The target was subunit IIA of a lactose/cellobiose transporter from the Lactobacillaceae, a component of the bacterial phosphotransferase system for sugar uptake. The site lay on its helices, where hydrophobic side chains are interspersed with small polar and charged ones.

Target sequence: MDNADLEKQFNLISLAGTAKSLAYDAINKAADGDYDGAKEDLKQSDEILGKTHDIQVGDIQDLVNGDDSKKINLIDVHAQDHLMSAIEVRNLSEIIINMYQKLRSENKHE

The binder was a nanobody, numbered here sequentially along its chain.

Starting sequence: DVQLQESGGGLVQAGGSLRLSCAASGSIDSLQIMGWWRQAPGKEREFVARITNRGSTGLADSVKGRFTISIDSAENTLALQMNRLKPEDTAVYYCFAINEEVYWGQGTQVTVSS

Co-folded model of the target and the binder:
């Protein structure tokens, strides 16, 4: 594995971990009633996940451009696992935030 | 382009404290997110803590209640206050920052003896 591949994987893993941390933080803020802070954390999570998309598009283009010898290795799979986990947490965080807002709104109608 | 330099690592007994610092070459306020990752011998880098440009913090479960992350804009530094250190906190600690790109420091060794 060459150094450029390792650096790309570290960047993907760190971006995924950062986006996940922000999504968890958004849930905690919504639980405390800070919906503006929660939405800001989710926005930043999406911005971070967007940077991973740019990296992944480059990988697809390399593969499409005819390098059949390019191999998937355990580090590439591991980086994708981090990314998928972060995307799922981000999506669940939005649902949970919306649940907090809905429950709070229903209580105010009483 | 941002250059990051860690300092403050060293040898400390279990239960002790260390404060890591990370100096940035450009304005720290222009960075979207800053934080720390660590790598123990024979293990992958793991997330430790991050702070956003609005001051929102997030810490890994393994360090919550023991570590605190902060930015000193006047000194243009990121800090990690590490309290009640354990042998399992032994690692190279890397500062990282994110704007359009991801930047890494060179790392600083923290060794916690039992």
């Amino acid at each position: 594995m060459d150094n450029a591949d390792l650096e790309k994987q570290f960047n993907l893993i760190s971006l995924a971990g950062t986006a996940k941390s922000l999504a968890y933080d958004a849930i905690n803020k919504a639980a405390d009633g800070d919906y503006d802070g929660a939405k800001e954390d989710l926005k930043q999570s999406d911005e971070i996940l967007g940077k991973t998309h740019d990296i992944q598009v480059g990988d697809i283009q390399d593969l499409v451009n005819g390098d059949d010898s390019k191999k998937i290795n355990l580090i590439d799979v591991h980086a994708q696992d981090h990314l998928m986990s972060a995307i799922e947490v981000r999506n669940l965080s939005e649902i949970i935030i919306n649940m907090y807002q809905k429950l709070r709104s229903e209580n105010k109608h009483e | 382009d941002v250059q990051l330099q860690e300092s403050g690592g060293g040898l400390v007994q279990a239960g002790g404290s260390l404060r890591l610092s990370c100096a940035a070459s450009g304005s720290i306020d222009s960075l979207q997110i800053m934080g720390w990752w660590r790598q123990a011998p024979g293990k992958e880098r793991e997330f430790v803590a991050r702070i956003t440009n609005r001051g929102s913090t997030g810490l890994a479960d393994s360090v919550k209640g023991r570590f605190t992350i902060s930015i000193d804009s006047a000194e243009n530094t990121l800090a990690l206050q590490m309290n009640r250190l354990k042998p399992e906190d032994t690692a190279v600690y890397y500062c990282f920052a994110i704007n359009e790109e991801v930047y890494w420091g060179q790392g600083t060794q923290v060794t916690v003896s039992s």

All structures and binding outcomes were predicted by computation, and none was measured. At the outset, the nanobody's framework lay against target residues Phe10 to Ser21, CDR2 faced Asp25, Lys29 and Glu40, and CDR1 and CDR3 met the surface around Thr18 and Ile48. Each round tested one substitution against the working design, the best obtained up to that point.

With tryptophan in place of Arg54, in CDR2, predicted binding weakened. The arginine had rested against the target's Glu40, whereas the variant could not be placed with confidence. The bulky, rigid ring may have been hard to accommodate, and the starting design was retained.

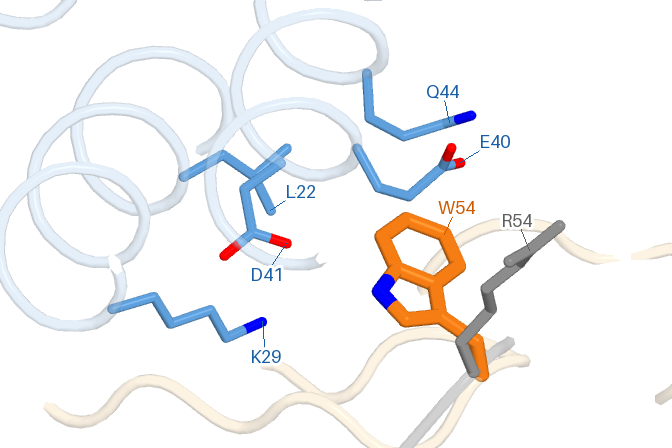
Tryptophan in place of Arg54 near target Leu22, Lys29, Glu40, Asp41 and Gln44, with the old side chain gray, the new one orange and target residues blue. Only one of the repeated predictions is pictured each time, with dashes for its possible hydrogen bonds; the text counts only contacts that most of the models share.

Predicted binding with leucine in place of Arg54 surpassed that of the working design. Leucine preserved the packing against target Glu40, and the binder's Gln32 gained a hydrogen bond to target Lys51. Arginine had formed no salt bridge with Glu40, so a shorter, less flexible side chain plausibly supplied the same contact at lower cost. Leu54 was carried forward.

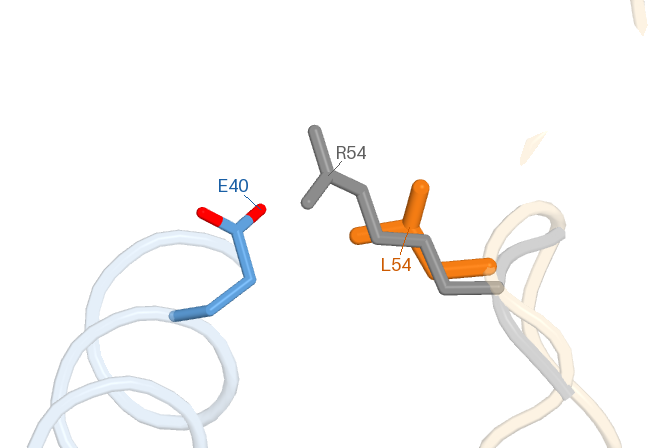
Leucine in place of Arg54, with target Glu40.

Once serine stood in place of Gly58, in CDR2, the nanobody was predicted to bind far more loosely. Glycine had only grazed the target's Ser21, and the variant had no reliable bound arrangement. The position may lack room for a side chain or need glycine's backbone freedom. Gly58 was kept.

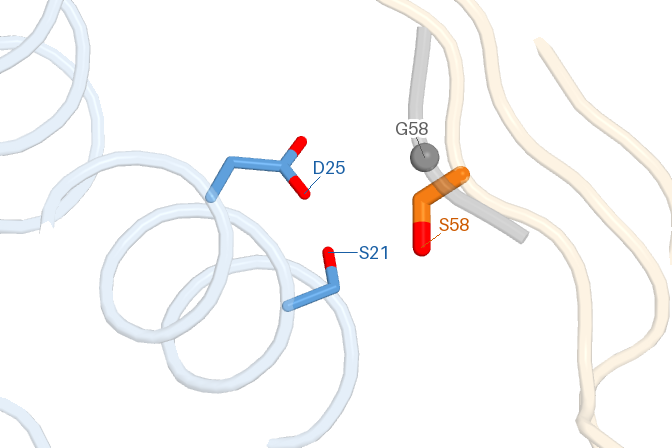
Serine in place of Gly58, with target Ser21 and Asp25.

Modelled affinity with valine in place of Ile33, in CDR1, turned out higher. Both residues packed against target Thr18, but the binder's Thr52 and Ser56 now gained hydrogen bonds to target Gln44 and Asp41, respectively, while its Gln32 lost the bond to Lys51. Removing one carbon perhaps let CDR2 settle closer. Valine joined the working design.

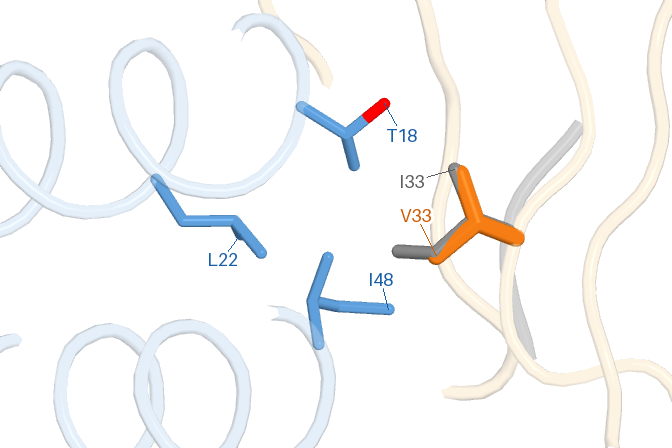
Valine in place of Ile33, with target Thr18, Leu22 and Ile48.

With alanine in place of Val33, binding was predicted to weaken. The binder's Gln32 regained its bond to target Lys51, but alanine made no lasting contact of its own. A lone methyl group seemed too short to reach the target's Thr18, and valine stayed.

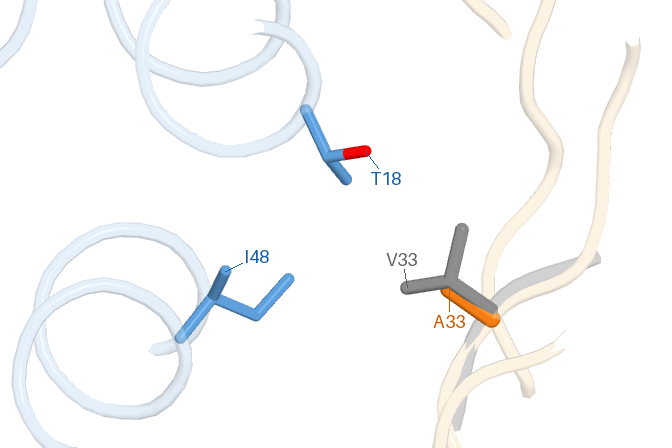
Alanine in place of Val33, with target Thr18 and Ile48.

Computed binding with glycine in place of Leu54 trailed that of the working design. Packing against target Glu40 disappeared, along with the hydrogen bonds from the binder's Thr52 and Asn53 to target Gln44 and from its Ser56 to target Asp41. These wider losses suggested that a side chain here helped steady the whole loop. Leucine was retained.

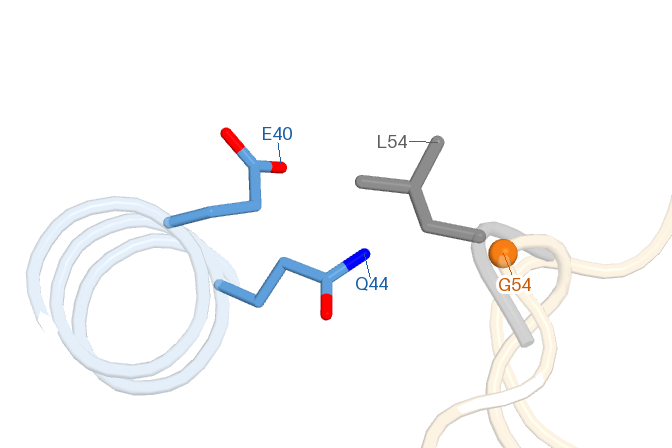
Glycine in place of Leu54, with target Glu40 and Gln44.

When tyrosine took the place of Ile98, in CDR3, the modelled nanobody bound more loosely. Isoleucine had nestled among the target's Leu15, Thr18, Ile48 and Lys51, and tyrosine kept all of these except Thr18. The backbone hydrogen bond to Lys51 passed from the binder's Asn99 to its Glu100, and its Thr52 lost the bond to target Gln44. New bonds from binder Glu44 and Ser56 to target His82 and Asp25 evidently did not compensate. The flat ring probably fitted this hydrophobic patch less well, and isoleucine remained.

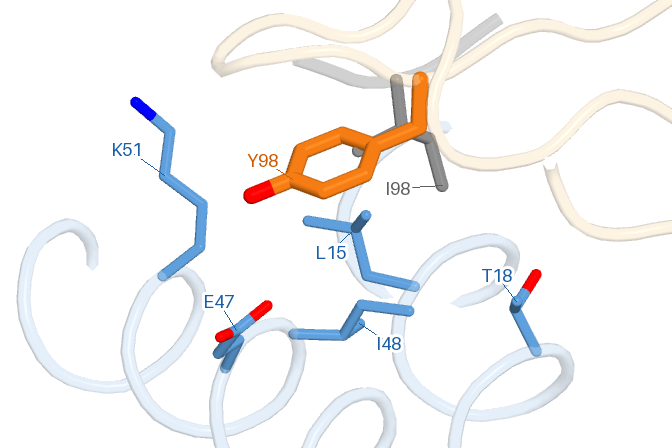
Tyrosine in place of Ile98, with target Leu15, Thr18, Glu47, Ile48 and Lys51.

Predicted affinity with methionine in place of Arg50, in CDR2, was far lower. Arginine had hydrogen-bonded to both the side chain and backbone of target Ser21, formed a salt bridge with Asp25, and packed against Ser21 and Leu22. Methionine retained only the packing, and the nanobody shifted on the target. The polar bonds had probably helped fix its position, and arginine was kept.

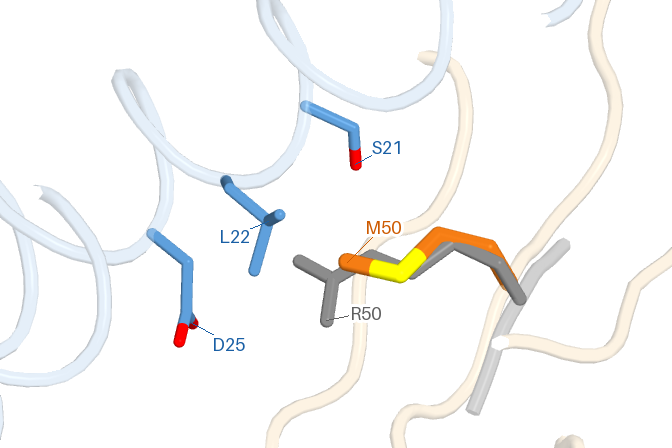
Methionine in place of Arg50, with target Ser21, Leu22 and Asp25.

With lysine in place of Arg50, predicted binding weakened sharply. Lysine preserved the packing, the salt bridge to target Asp25 and one hydrogen bond to Ser21, losing only the bond to that residue's backbone. Positive charge alone thus appeared insufficient, perhaps because arginine's broad guanidinium group can engage more partners at once. The substitution was discarded.

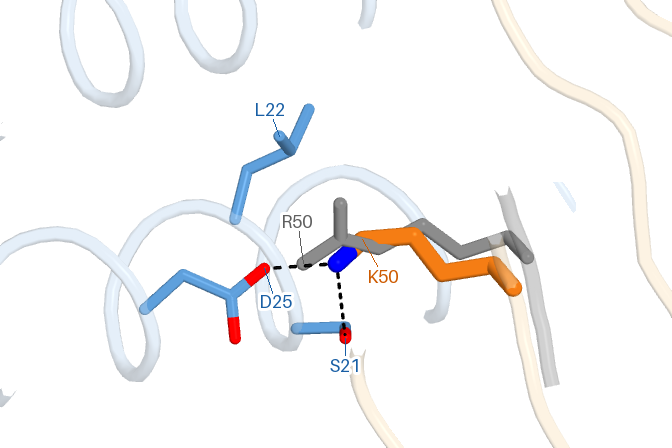
Lysine in place of Arg50, with target Ser21, Leu22 and Asp25.

Modelled binding with serine in place of Val33 fell far behind that of the working design. Valine had packed against target Thr18, but the serine variant yielded no dependable complex. Together with the alanine result, this suggested a need for nonpolar bulk that a small hydroxyl-bearing side chain could not meet. Valine was left in place.

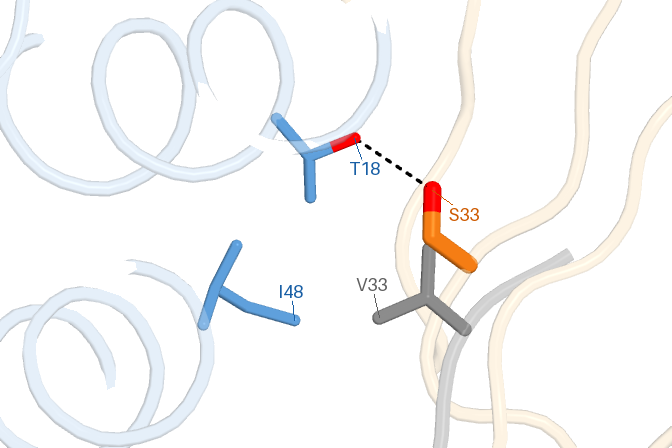
Serine in place of Val33, with target Thr18 and Ile48.

Once histidine was put in place of Phe96, in CDR3, the nanobody was predicted to bind more tightly. Phenylalanine had merely brushed target Thr18, whereas histidine both packed against target Ser14 and hydrogen-bonded to it. A ring bearing nitrogen atoms apparently suited this hydroxyl better than a purely hydrocarbon one. His96 entered the working design.

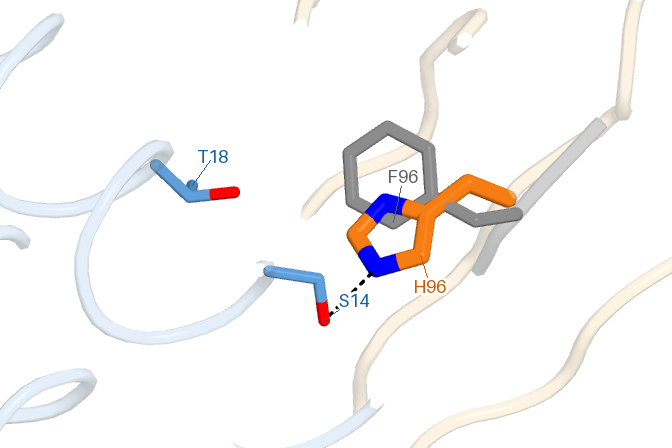
Histidine in place of Phe96, with target Ser14 and Thr18.

Computed affinity with lysine in place of Thr57, in CDR2, was essentially unchanged. Both side chains had only marginal contact with target Asp25, so the added charge produced no salt bridge. The binder's Leu54 gained packing against target Gln44 without evident benefit, and threonine was retained.

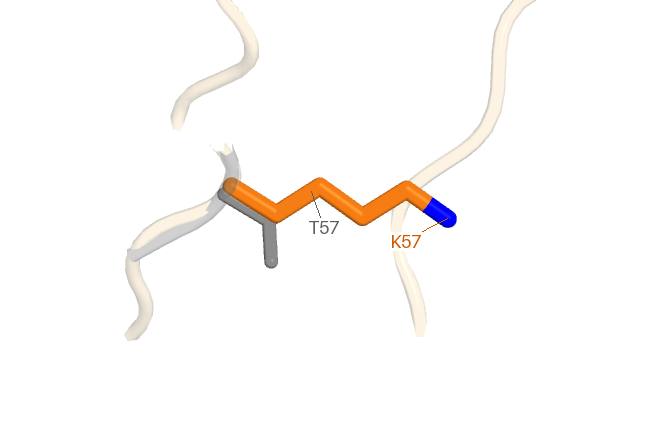
Lysine in place of Thr57, with no target residue close enough to be drawn.

With glutamine in place of Asn99, in CDR3, predicted binding held steady. Both residues hydrogen-bonded to target Lys51 through their backbone, which probably explained why lengthening the side chain mattered little. Asparagine stayed.

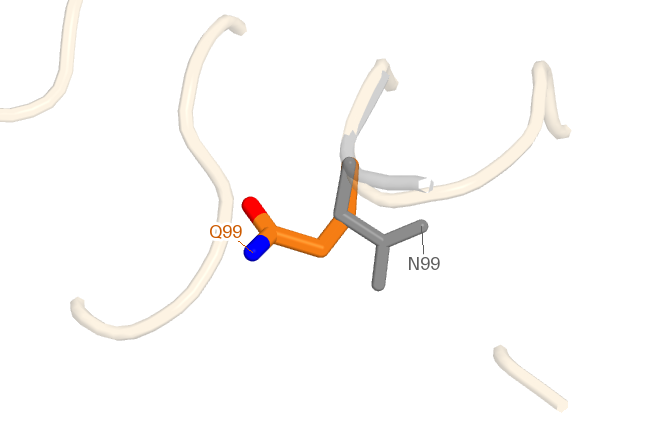
Glutamine in place of Asn99, with no target residue near enough to be shown.

Predicted binding with phenylalanine in place of Arg50 fell short of that of the working design. The ring packed against target Ser21 and Leu22 but forfeited the hydrogen bonds and the salt bridge to Asp25, while the binder's Leu54 gained contact with target Gln44. The contacts did not explain why this setback was milder than the earlier one with lysine, which had kept more of them. Arginine was again retained.

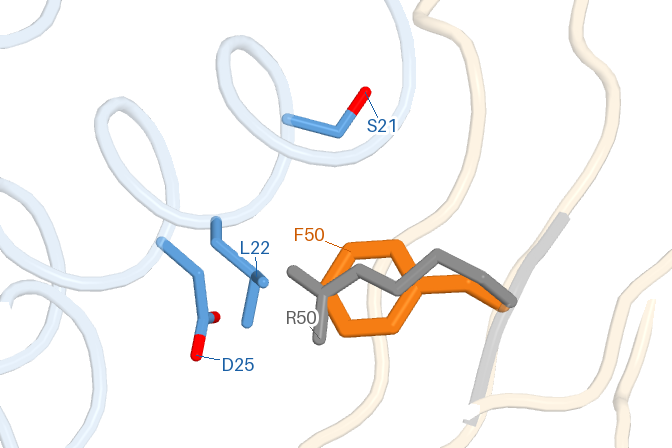
Phenylalanine in place of Arg50, with target Ser21, Leu22 and Asp25.

When arginine stood in place of Glu101, in CDR3, the modelled nanobody bound much as before. Neither residue made sustained contact with the target, so the charge reversal presumably fell outside the interface. Glutamate was kept.

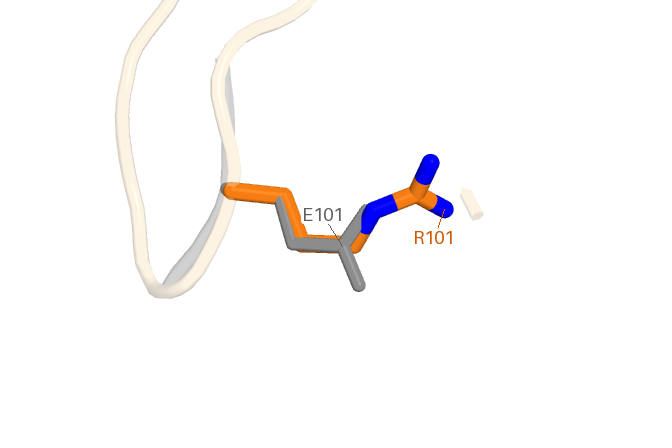
Arginine in place of Glu101, with no target residue within drawing range.

Predicted affinity with threonine in place of Leu54 proved about the same. Leucine's packing against target Glu40 gave way to faint contacts with Glu40 and Gln44. Given the losses with glycine and tryptophan, moderate size may have mattered more here than close packing. Leucine remained.

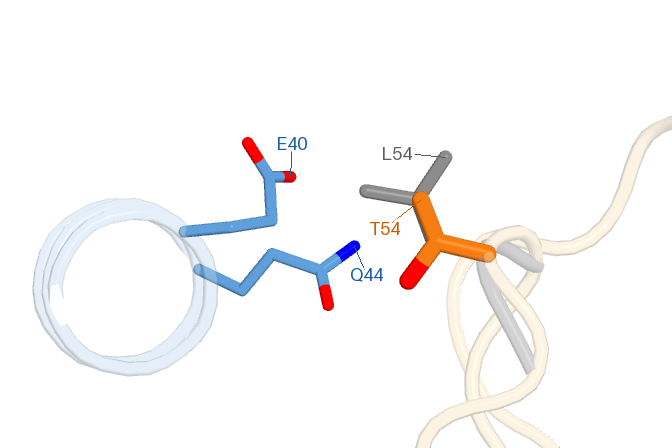
Threonine in place of Leu54, with target Glu40 and Gln44.

The best design overall carried valine in place of Ile33, leucine in place of Arg54 and histidine in place of Phe96. Its interface was modelled with confidence, and it was predicted to bind far better than the starting nanobody.

Final sequence: DVQLQESGGGLVQAGGSLRLSCAASGSIDSLQVMGWWRQAPGKEREFVARITNLGSTGLADSVKGRFTISIDSAENTLALQMNRLKPEDTAVYYCHAINEEVYWGQGTQVTVSS

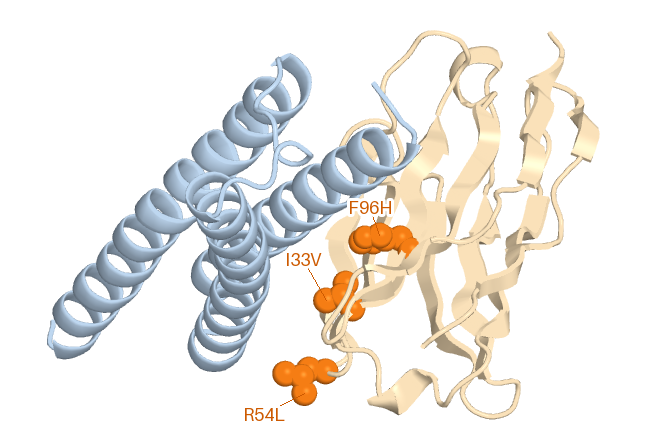
The final complex, with the target pale blue, the binder pale orange and the side chains that differ from the start shown as orange spheres.

Taken together, the predictions favored a binder with arginine at position 50, bridging the target's Ser21 and Asp25, and branched aliphatic residues against the surface around target Thr18, namely valine at 33 and isoleucine at 98. They also favored histidine at 96, facing target Ser14, glycine at 58, and a moderately sized, uncharged residue at 54, which probably supported the CDR2 hydrogen bonds to target Asp41 and Gln44. The framework residues Trp37, Glu44, Arg45, Phe47 and Trp104 contributed further contacts but were never varied, while binder positions 57, 99 and 101 tolerated the one substitution each received. The changes to avoid, by these predictions, were replacing Arg50 even with lysine, giving position 58 a side chain as small as serine's, shrinking position 33 below valine or position 54 to glycine, and placing a large aromatic ring at 54 or 98.